# A nanobody meets a VVA0879 family protein

Our starting design is a nanobody that sits with its CDR2 and CDR3 loops against a surface made mostly of loops on its target, a VVA0879 family protein from Actinomycetes. Every structure and every binding outcome here is a computational prediction, not a measurement.

The target sequence: MTATTEPRTLTQAELIVEATDRFGADPLKWAFLCPSCGDIATGQDFREALAANPRKHRSGADLTASDIVGQECIGRTLGALLKGQGKYAGRGCDWAAYGLFAGPWTITLPEGRTMHAFPLAPAA

The starting nanobody: QVQLVESGGGLVQAGGSLRLSCAASGSDFDDLAMGWYRQAPGKQRDFLAVISIRDNTIYADSVKGRFTISRDNAKNTAYLQMNSLKVEDTAVYYCAAEYAEDPGNTYWGQGTQVTVSS

Modelled complex:
């Protein structure tokens, strides 16, 4: 299967339709492709990673899988950011859709604001 | 406070090459993701390339295969090697940085002019 990293602009509704058609109605099964390292991760993968490696929002609230799936590579939860010394040997990498790494997908929210995301992975 | 200084810009003939440097100070360089952008007159600032703290890279399609981003952590410096330059590459080139742990909070250099003559 060909993984796509081509830029796209979608509405949030279009993203939901496409994910539901490809992976079904359970959002924990929606899979996203890291454009940097090619890792394919689901919300369930992030739930498991966060259970072992808890993270918090700036507000102090616990970070959940829905906050970050499709927004950053799972390696960021699994230790890819540790100090930048030595090579990270775990799953995924340090990529995120919302910094200098913008996109490659742009999601238009209902009120016209945009956010950046990883592409949906191809169907298994 | 991260401070970024670009150098290496100038005038070059189409088909030529140029290497830009971005010297960073005021932080541990190992914590910074580094990027390059450019802005032509009357246009928006365009993404060109980024290199993460783990040396993962992504390039804009318009420069892929011609431009290479790299970093030298011992020198606190990021580079943009630009080959096969075209007139449409003429722009002010900006270095950008962000802490890997705090994406979306970008520090910018003041820019260096690159002019490609035909």
């Amino acid at each position: 299967m060909t993984a796509t990293t081509e830029p796209r602009t979608l509405t949030q509704a279009e993203l939901i339709v496409e994910a539901t058609d490809r992976f079904g109605a359970d959002p924990l099964k929606w899979a996203f492709l890291c454009p940097s390292c090619g890792d394919i991760a689901t919300g369930q993968d992030f739930r498991e990673a966060l259970a072992a490696n808890p993270r918090k929002h700036r507000s102090g609230a616990d970070l959940t899988a829905s906050d970050i799936v499709g927004q950053e590579c799972i390696g960021r939860t699994l230790g890819a950011l540790l100090k930048g010394q030595g090579k990270y040997a775990g799953r995924g990498c340090d990529w995120a859709a919302y910094g200098l790494f913008a996109g490659p997908w742009t999601i238009t929210l209902p009120e016209g604001r945009t956010m950046h995301a990883f592409p949906l992975a191809p169907a298994a | 406070q991260v401070q970024l200084v670009e150098s290496g810009g100038g005038l070059v003939q189409a088909g030529g090459s140029l290497r830009l440097s971005c010297a960073a100070s005021g932080s541990d360089f190992d914590d910074l993701a580094m990027g390059w952008y450019r802005q032509a007159p009357g246009k928006q600032r365009d993404f060109l390339a980024v290199i993460s703290i783990r040396d993962n890279t992504i390039y804009a399609d318009s420069v892929k295969g011609r431009f290479t981003i790299s970093r030298d952590n011992a020198k606190n410096t990021a580079y943009l090697q630009m080959n096969s330059l075209k007139v449409e590459d003429t722009a002010v080139y900006y270095c950008a940085a962000e802490y890997a742990e705090d994406p979306g909070n970008t520090y910018w250099g003041q820019g260096t002019q690159v002019t490609v003559s035909s």

Residues are numbered sequentially along each chain, without an antibody numbering scheme. In the binder's CDR2, S52, I53, R54 and N56 hydrogen-bond to target D94, while V50 and I58 lie against target W95. In CDR3, binder E98 rests on target G99 and L100, the backbone of A100 meets target R76, and D102 forms a salt bridge with target R58.

Each variant is made from the best design so far and compared with it.

## CDR3 and the surface around target W95

We begin with the binder replacements M34R and E101D. M34 only grazes target L100, and E101 is in similarly faint contact with target R76 and L81.

The variant comes out far behind in the prediction, so we keep the starting design. R34 still grazes target L100, and D101 brushes target R58 and R76. Such marginal contacts don't explain so large a loss, and we can't assign it to either replacement.

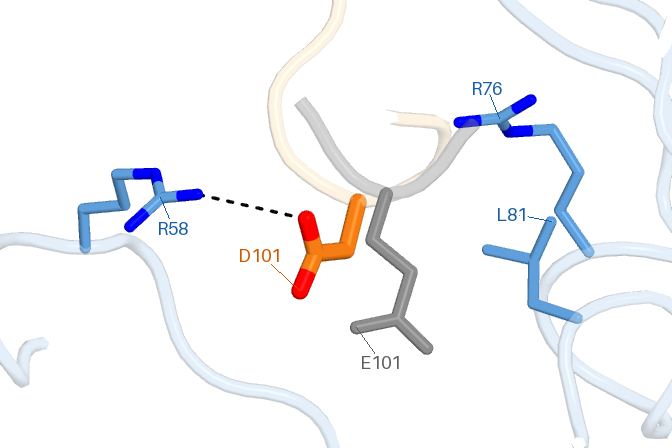
Binder E101D beside target R58, R76 and L81, with the old side chain in gray, the new one in orange and the target's residues in blue. Only one of the repeated predictions is pictured each time, with dashes for its possible hydrogen bonds; the text counts only contacts that most of the models share.

Next is I58M. The binder's isoleucine lies against target P35, S36 and W95.

Predicted binding is improved, and we carry M58 forward. Methionine keeps target P35 and W95 but gives up S36, and binder Y37 loses a hydrogen bond to the backbone of target L100. The contacts show no obvious gain, though a flexible, unbranched side chain may settle more comfortably against the proline and tryptophan rings.

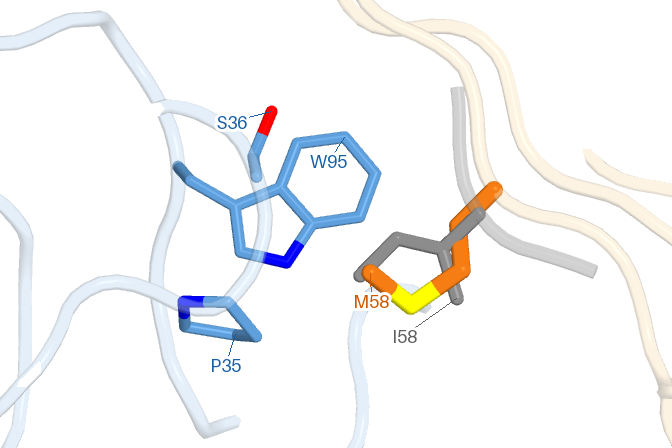
Binder I58M with target P35, S36 and W95.

Now take M58I together with E98G. Binder M58 touches target P35 and W95, while E98 rests on target G99 and L100 and hydrogen-bonds to the latter's backbone.

The calculation disfavors this pair, and we drop it. I58 regains target S36, but glycine loses the hydrogen bond and hardly reaches target L100. Binder A33 and Y37 pick up contacts with that leucine, while CDR2 loses some of its own. Since the variant also undoes a favorable replacement, we can't tell how much the glycine costs.

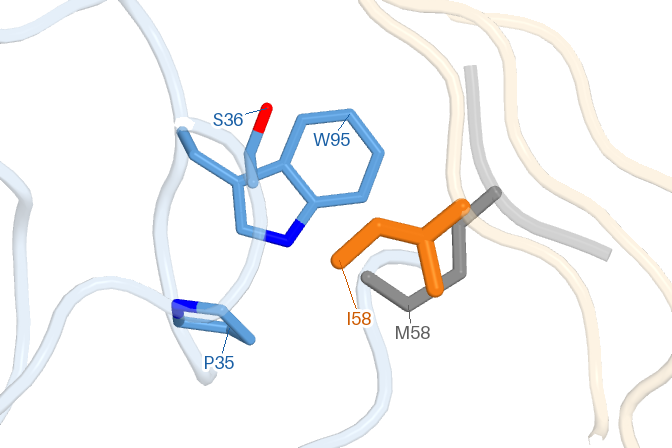
Binder M58I with target P35, S36 and W95.

## Around target D94, L81 and R76

I53H and R54K change two neighbors in CDR2. Binder I53 leans on target L81, and R54 hydrogen-bonds to the backbone of target A80 and L82 while lying against Y88. Both also bond to target D94 through their own backbones.

By the model, this variant is less likely to bind, and it is set aside. H53 keeps target L81 and hydrogen-bonds to D94. K54 still reaches target L82 but loses A80 and Y88. Lysine's single amino group probably can't span this loop as arginine's broad guanidinium does, although the histidine may share the blame.

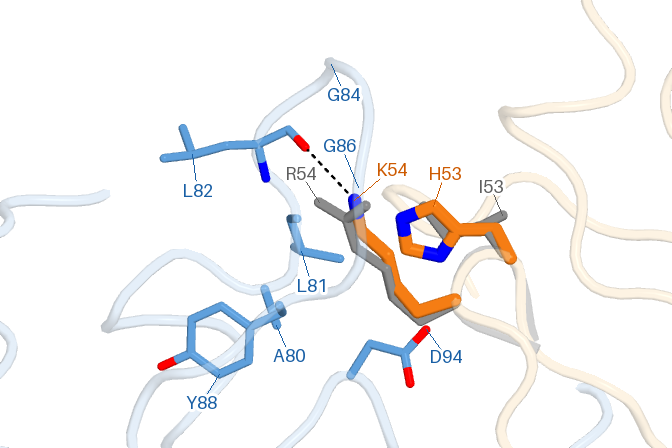
Binder I53H and R54K with target A80, L81, L82, Y88 and D94 among the surrounding residues.

Over in CDR3, consider A96M with A100F. Binder A96 touches target L100, and A100 makes a backbone hydrogen bond to target R76.

Predicted binding is sharply reduced, so both alanines stay. M96 still touches target L100, and F100 keeps the backbone bond while spreading over target R76, L81, D94 and F101. Notice that more contact need not mean a better fit. One or both of these larger side chains may crowd the interface.

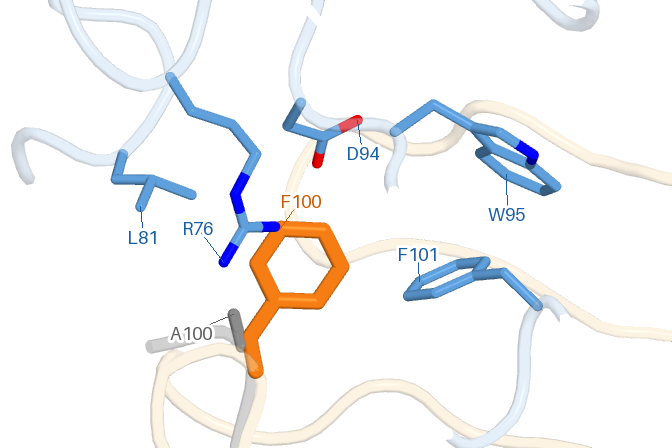
Binder A100F with target R76, L81, D94, W95 and F101.

What about T57E? The binder's threonine just skims target W95.

The prediction is essentially unchanged, and we stay with T57. Glutamate skims the same tryptophan, which suggests that this position is peripheral enough to take a charge with little consequence.

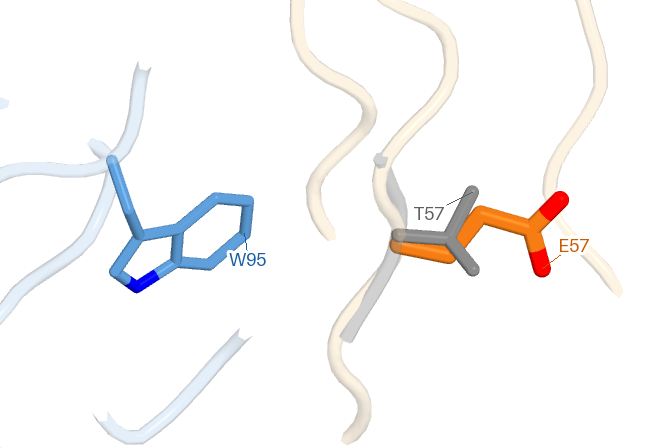
Binder T57E beside target W95.

We return to binder A100, whose backbone bonds to target R76, with the single replacement A100S.

This one is expected to hurt, and it isn't kept. The backbone bond survives, and the only contact lost is between binder A96 and target L100. The hydroxyl finds no new partner and may be costly to strip of water, but the contacts offer no firm explanation.

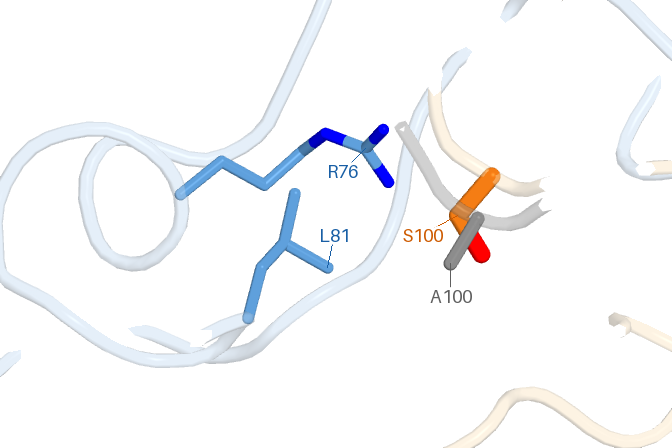
Binder A100S with target R76 and L81.

Back in CDR2, we have N56I. The binder's asparagine hydrogen-bonds to target D94 and lies against W95.

The variant falls behind in the prediction, so N56 remains. Isoleucine touches target C93 and W95 but cannot hydrogen-bond to D94, and binder M58 slips off target P35. It seems that nonpolar contact doesn't make up for depriving the aspartate of a partner.

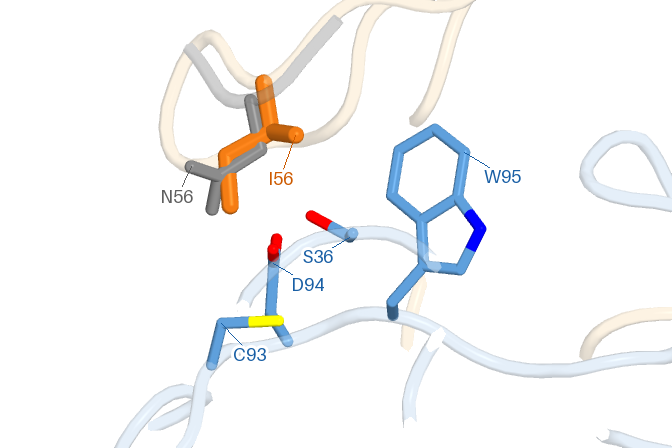
Binder N56I with target S36, C93, D94 and W95.

## The target loop from D94 to L100

The next replacement, E98Q, exchanges an acid for its amide. Recall that binder E98 rests on target G99 and L100 and hydrogen-bonds to the backbone there.

The calculation favors it, and Q98 joins M58 in the best design so far. Glutamine keeps those same contacts. Nearby, binder E101 now meets target L81 and D102 settles against target R58, while A96 draws away from target L100. A plausible reading is that a neutral amide is easier to bury beside a leucine than a charged carboxylate is.

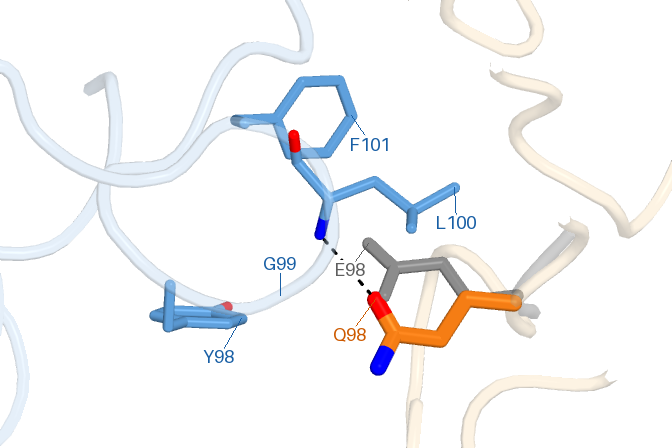
Binder E98Q with target Y98, G99, L100 and F101.

Now N56D comes paired with P103T. Binder N56 has its hydrogen bond to target D94 and its contact with W95, and P103 sits against target Y98.

This variant is much less likely to bind, by the model, and neither replacement is retained. D56 still touches target W95, but the hydrogen bond gives way to a negative charge close to target D94, itself negative. T103 stays against target Y98. Repulsion is a likely cause, though losing proline's rigidity could contribute too.

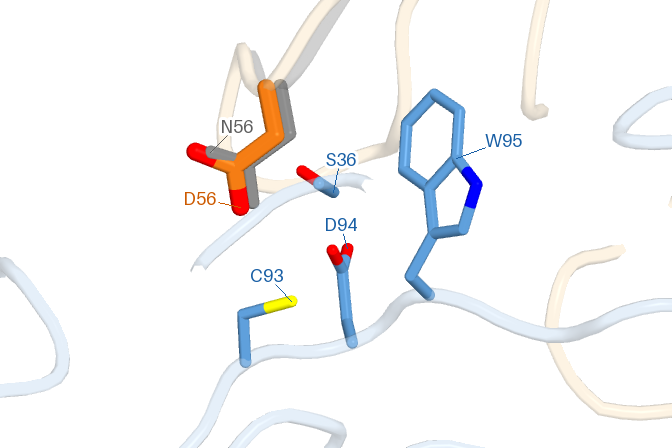
Binder N56D with target S36, C93, D94 and W95.

## The target stretch from R76 to Y88

Let's look at M34A with R54L. Binder M34 is at the very edge of contact with target L100. R54 here hydrogen-bonds to the backbone of target A80, L82 and G86, and lies against A80, Y88 and D94.

Predicted binding is reduced, and the pair is discarded. Leucine keeps target Y88 and D94 but has no side-chain donors for the loop's backbone. Binder I53 and E101 also lose target L81, and binder D28 loses a salt bridge to target K83. As with lysine, this points to arginine's hydrogen bonds, though neither variant changes position 54 alone.

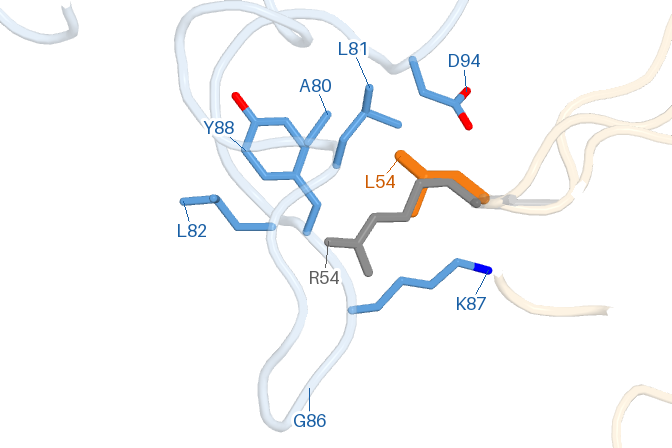
Binder R54L with target A80, L81, L82, G86, K87, Y88 and D94.

Another variant combines M34V and A100D. Again, binder M34 grazes target L100, and A100 meets target R76 through its backbone.

This pair comes out ahead in the prediction, and both replacements are carried forward. V34 remains marginal to the interface, while D100 trades the backbone bond for a salt bridge with target R76. Binder E101 loses its contact with target L81. The charge pairing, which neither serine nor phenylalanine can offer, is the likelier source of the gain, but we can't separate it from the valine.

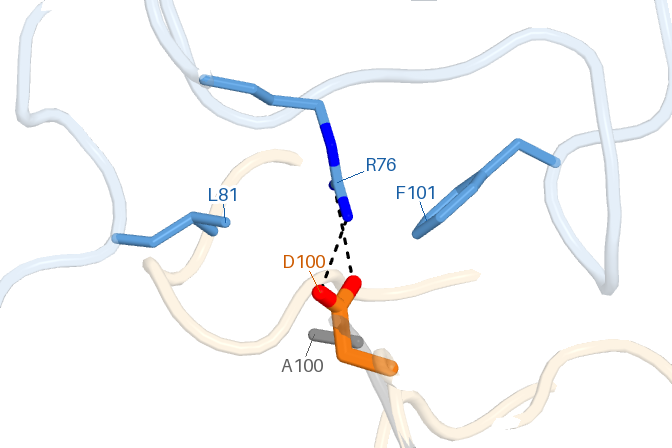
Binder A100D with target R76, L81 and F101.

## Target D94 and R58

Here are N56K and D102Q together. Binder N56 hydrogen-bonds to target D94, and D102 makes the salt bridge with target R58.

The calculation strongly disfavors the variant, so we leave it. You might expect lysine to pair with target D94, but it lies along target S36, C93 and W95 instead. Q102 gives up the salt bridge, bonding to the backbone of target D67 and touching target Y98. Both original polar interactions are gone, and either loss could matter.

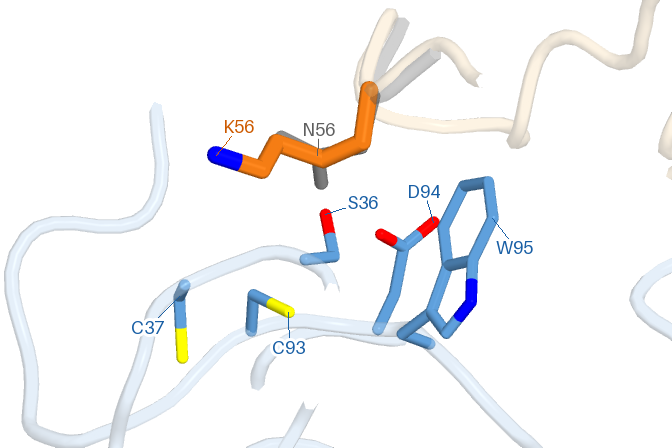
Binder N56K with target S36, C37, C93, D94 and W95.

With N56F alone, an aromatic ring replaces the binder amide that touches target D94 and W95.

The replacement is expected to hurt, and asparagine stays. Like isoleucine, phenylalanine contacts target C93 and W95 with no bond to D94. The salt bridge from binder D102 to target R58 disappears as well. Every replacement at position 56 loses the bond to target D94, which makes that the simplest common explanation.

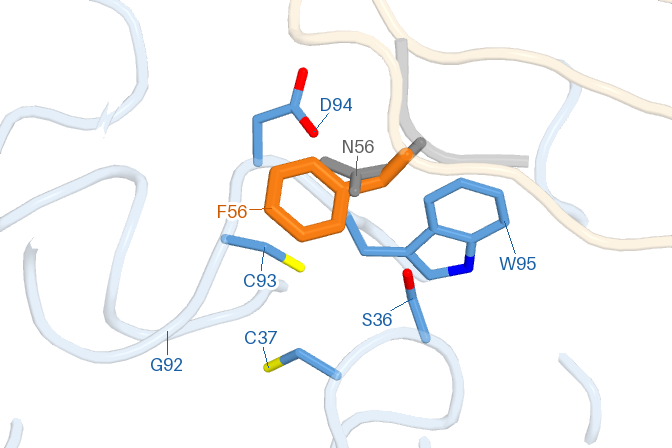
Binder N56F with target S36, C37, G92, C93, D94 and W95.

## The target's leucines, L100 and L81

Now consider A96K. In the best design so far, binder A96 scarcely reaches target L100.

The model rates this variant less likely to bind, and we keep alanine. Lysine makes fuller contact with the leucine, but it brings bulk and a charge to a nonpolar neighbor. Together with the variant containing A96M, this hints that a small residue suits the site.

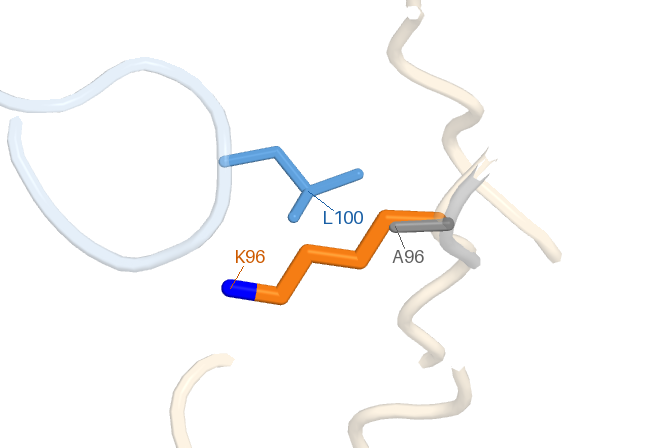
Binder A96K beside target L100.

Then we have V34A with I53L. Binder V34 brushes target L100, while I53 leans on target L81 and bonds through its backbone to target D94.

Predicted binding is about level, so V34 and I53 remain. The new residues reproduce the old contacts. Both positions appear to tolerate a modest nonpolar exchange, unless opposite effects happen to cancel.

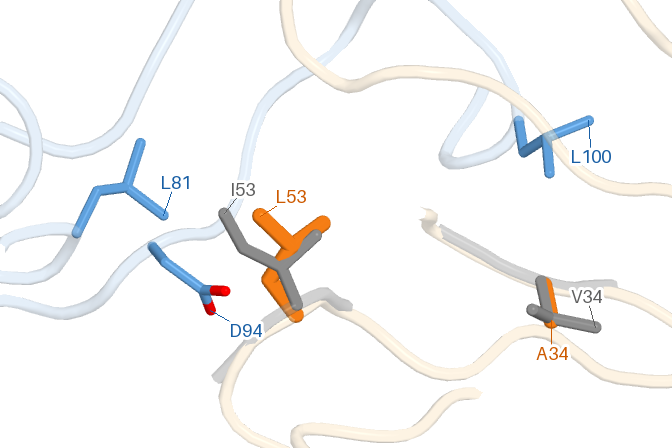
Binder I53L and V34A with target L81, D94 and L100.

## The interface as a whole

The best design overall carries M34V, I58M, E98Q and A100D. It comes out far ahead of the starting design in the prediction, and its interface is modelled with confidence.

Its sequence: QVQLVESGGGLVQAGGSLRLSCAASGSDFDDLAVGWYRQAPGKQRDFLAVISIRDNTMYADSVKGRFTISRDNAKNTAYLQMNSLKVEDTAVYYCAAQYDEDPGNTYWGQGTQVTVSS

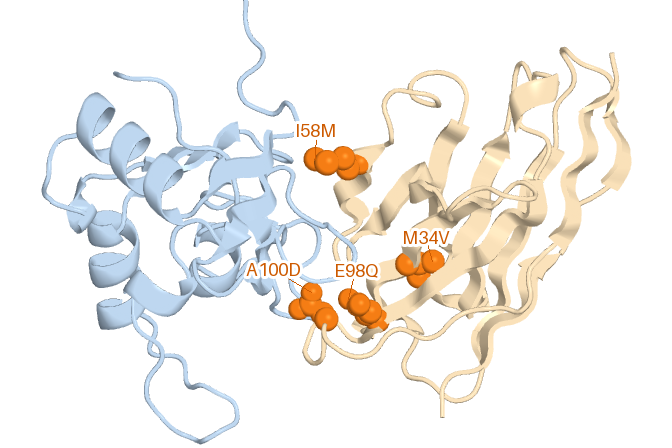
The final complex, with the target in pale blue, the binder in pale orange and the side chains that differ from the start as orange spheres.

So what does this target want from a binder? In CDR2, the predictions favor hydrogen-bond donors around target D94, especially asparagine at binder position 56, alongside S52, which is never varied here. They appear to favor arginine at 54, reaching the backbone of target A80, L82 and G86. Nonpolar residues flank this polar center: isoleucine or leucine at 53 against target L81, and methionine at 58 against target P35 and W95.

In CDR3, the predictions favor neutral glutamine at 98 beside target L100. The leading design also has aspartates at 100 and 102 facing target R76 and R58, and proline at 103 against target Y98, although the evidence for those three comes from paired replacements.

What they suggest avoiding is an acid at binder position 56, or any residue there that gives up the bond to target D94, along with bulky side chains at 96 and 100. Against this surface, the predictions reward matching charges and hydrogen bonds more than simply adding contact.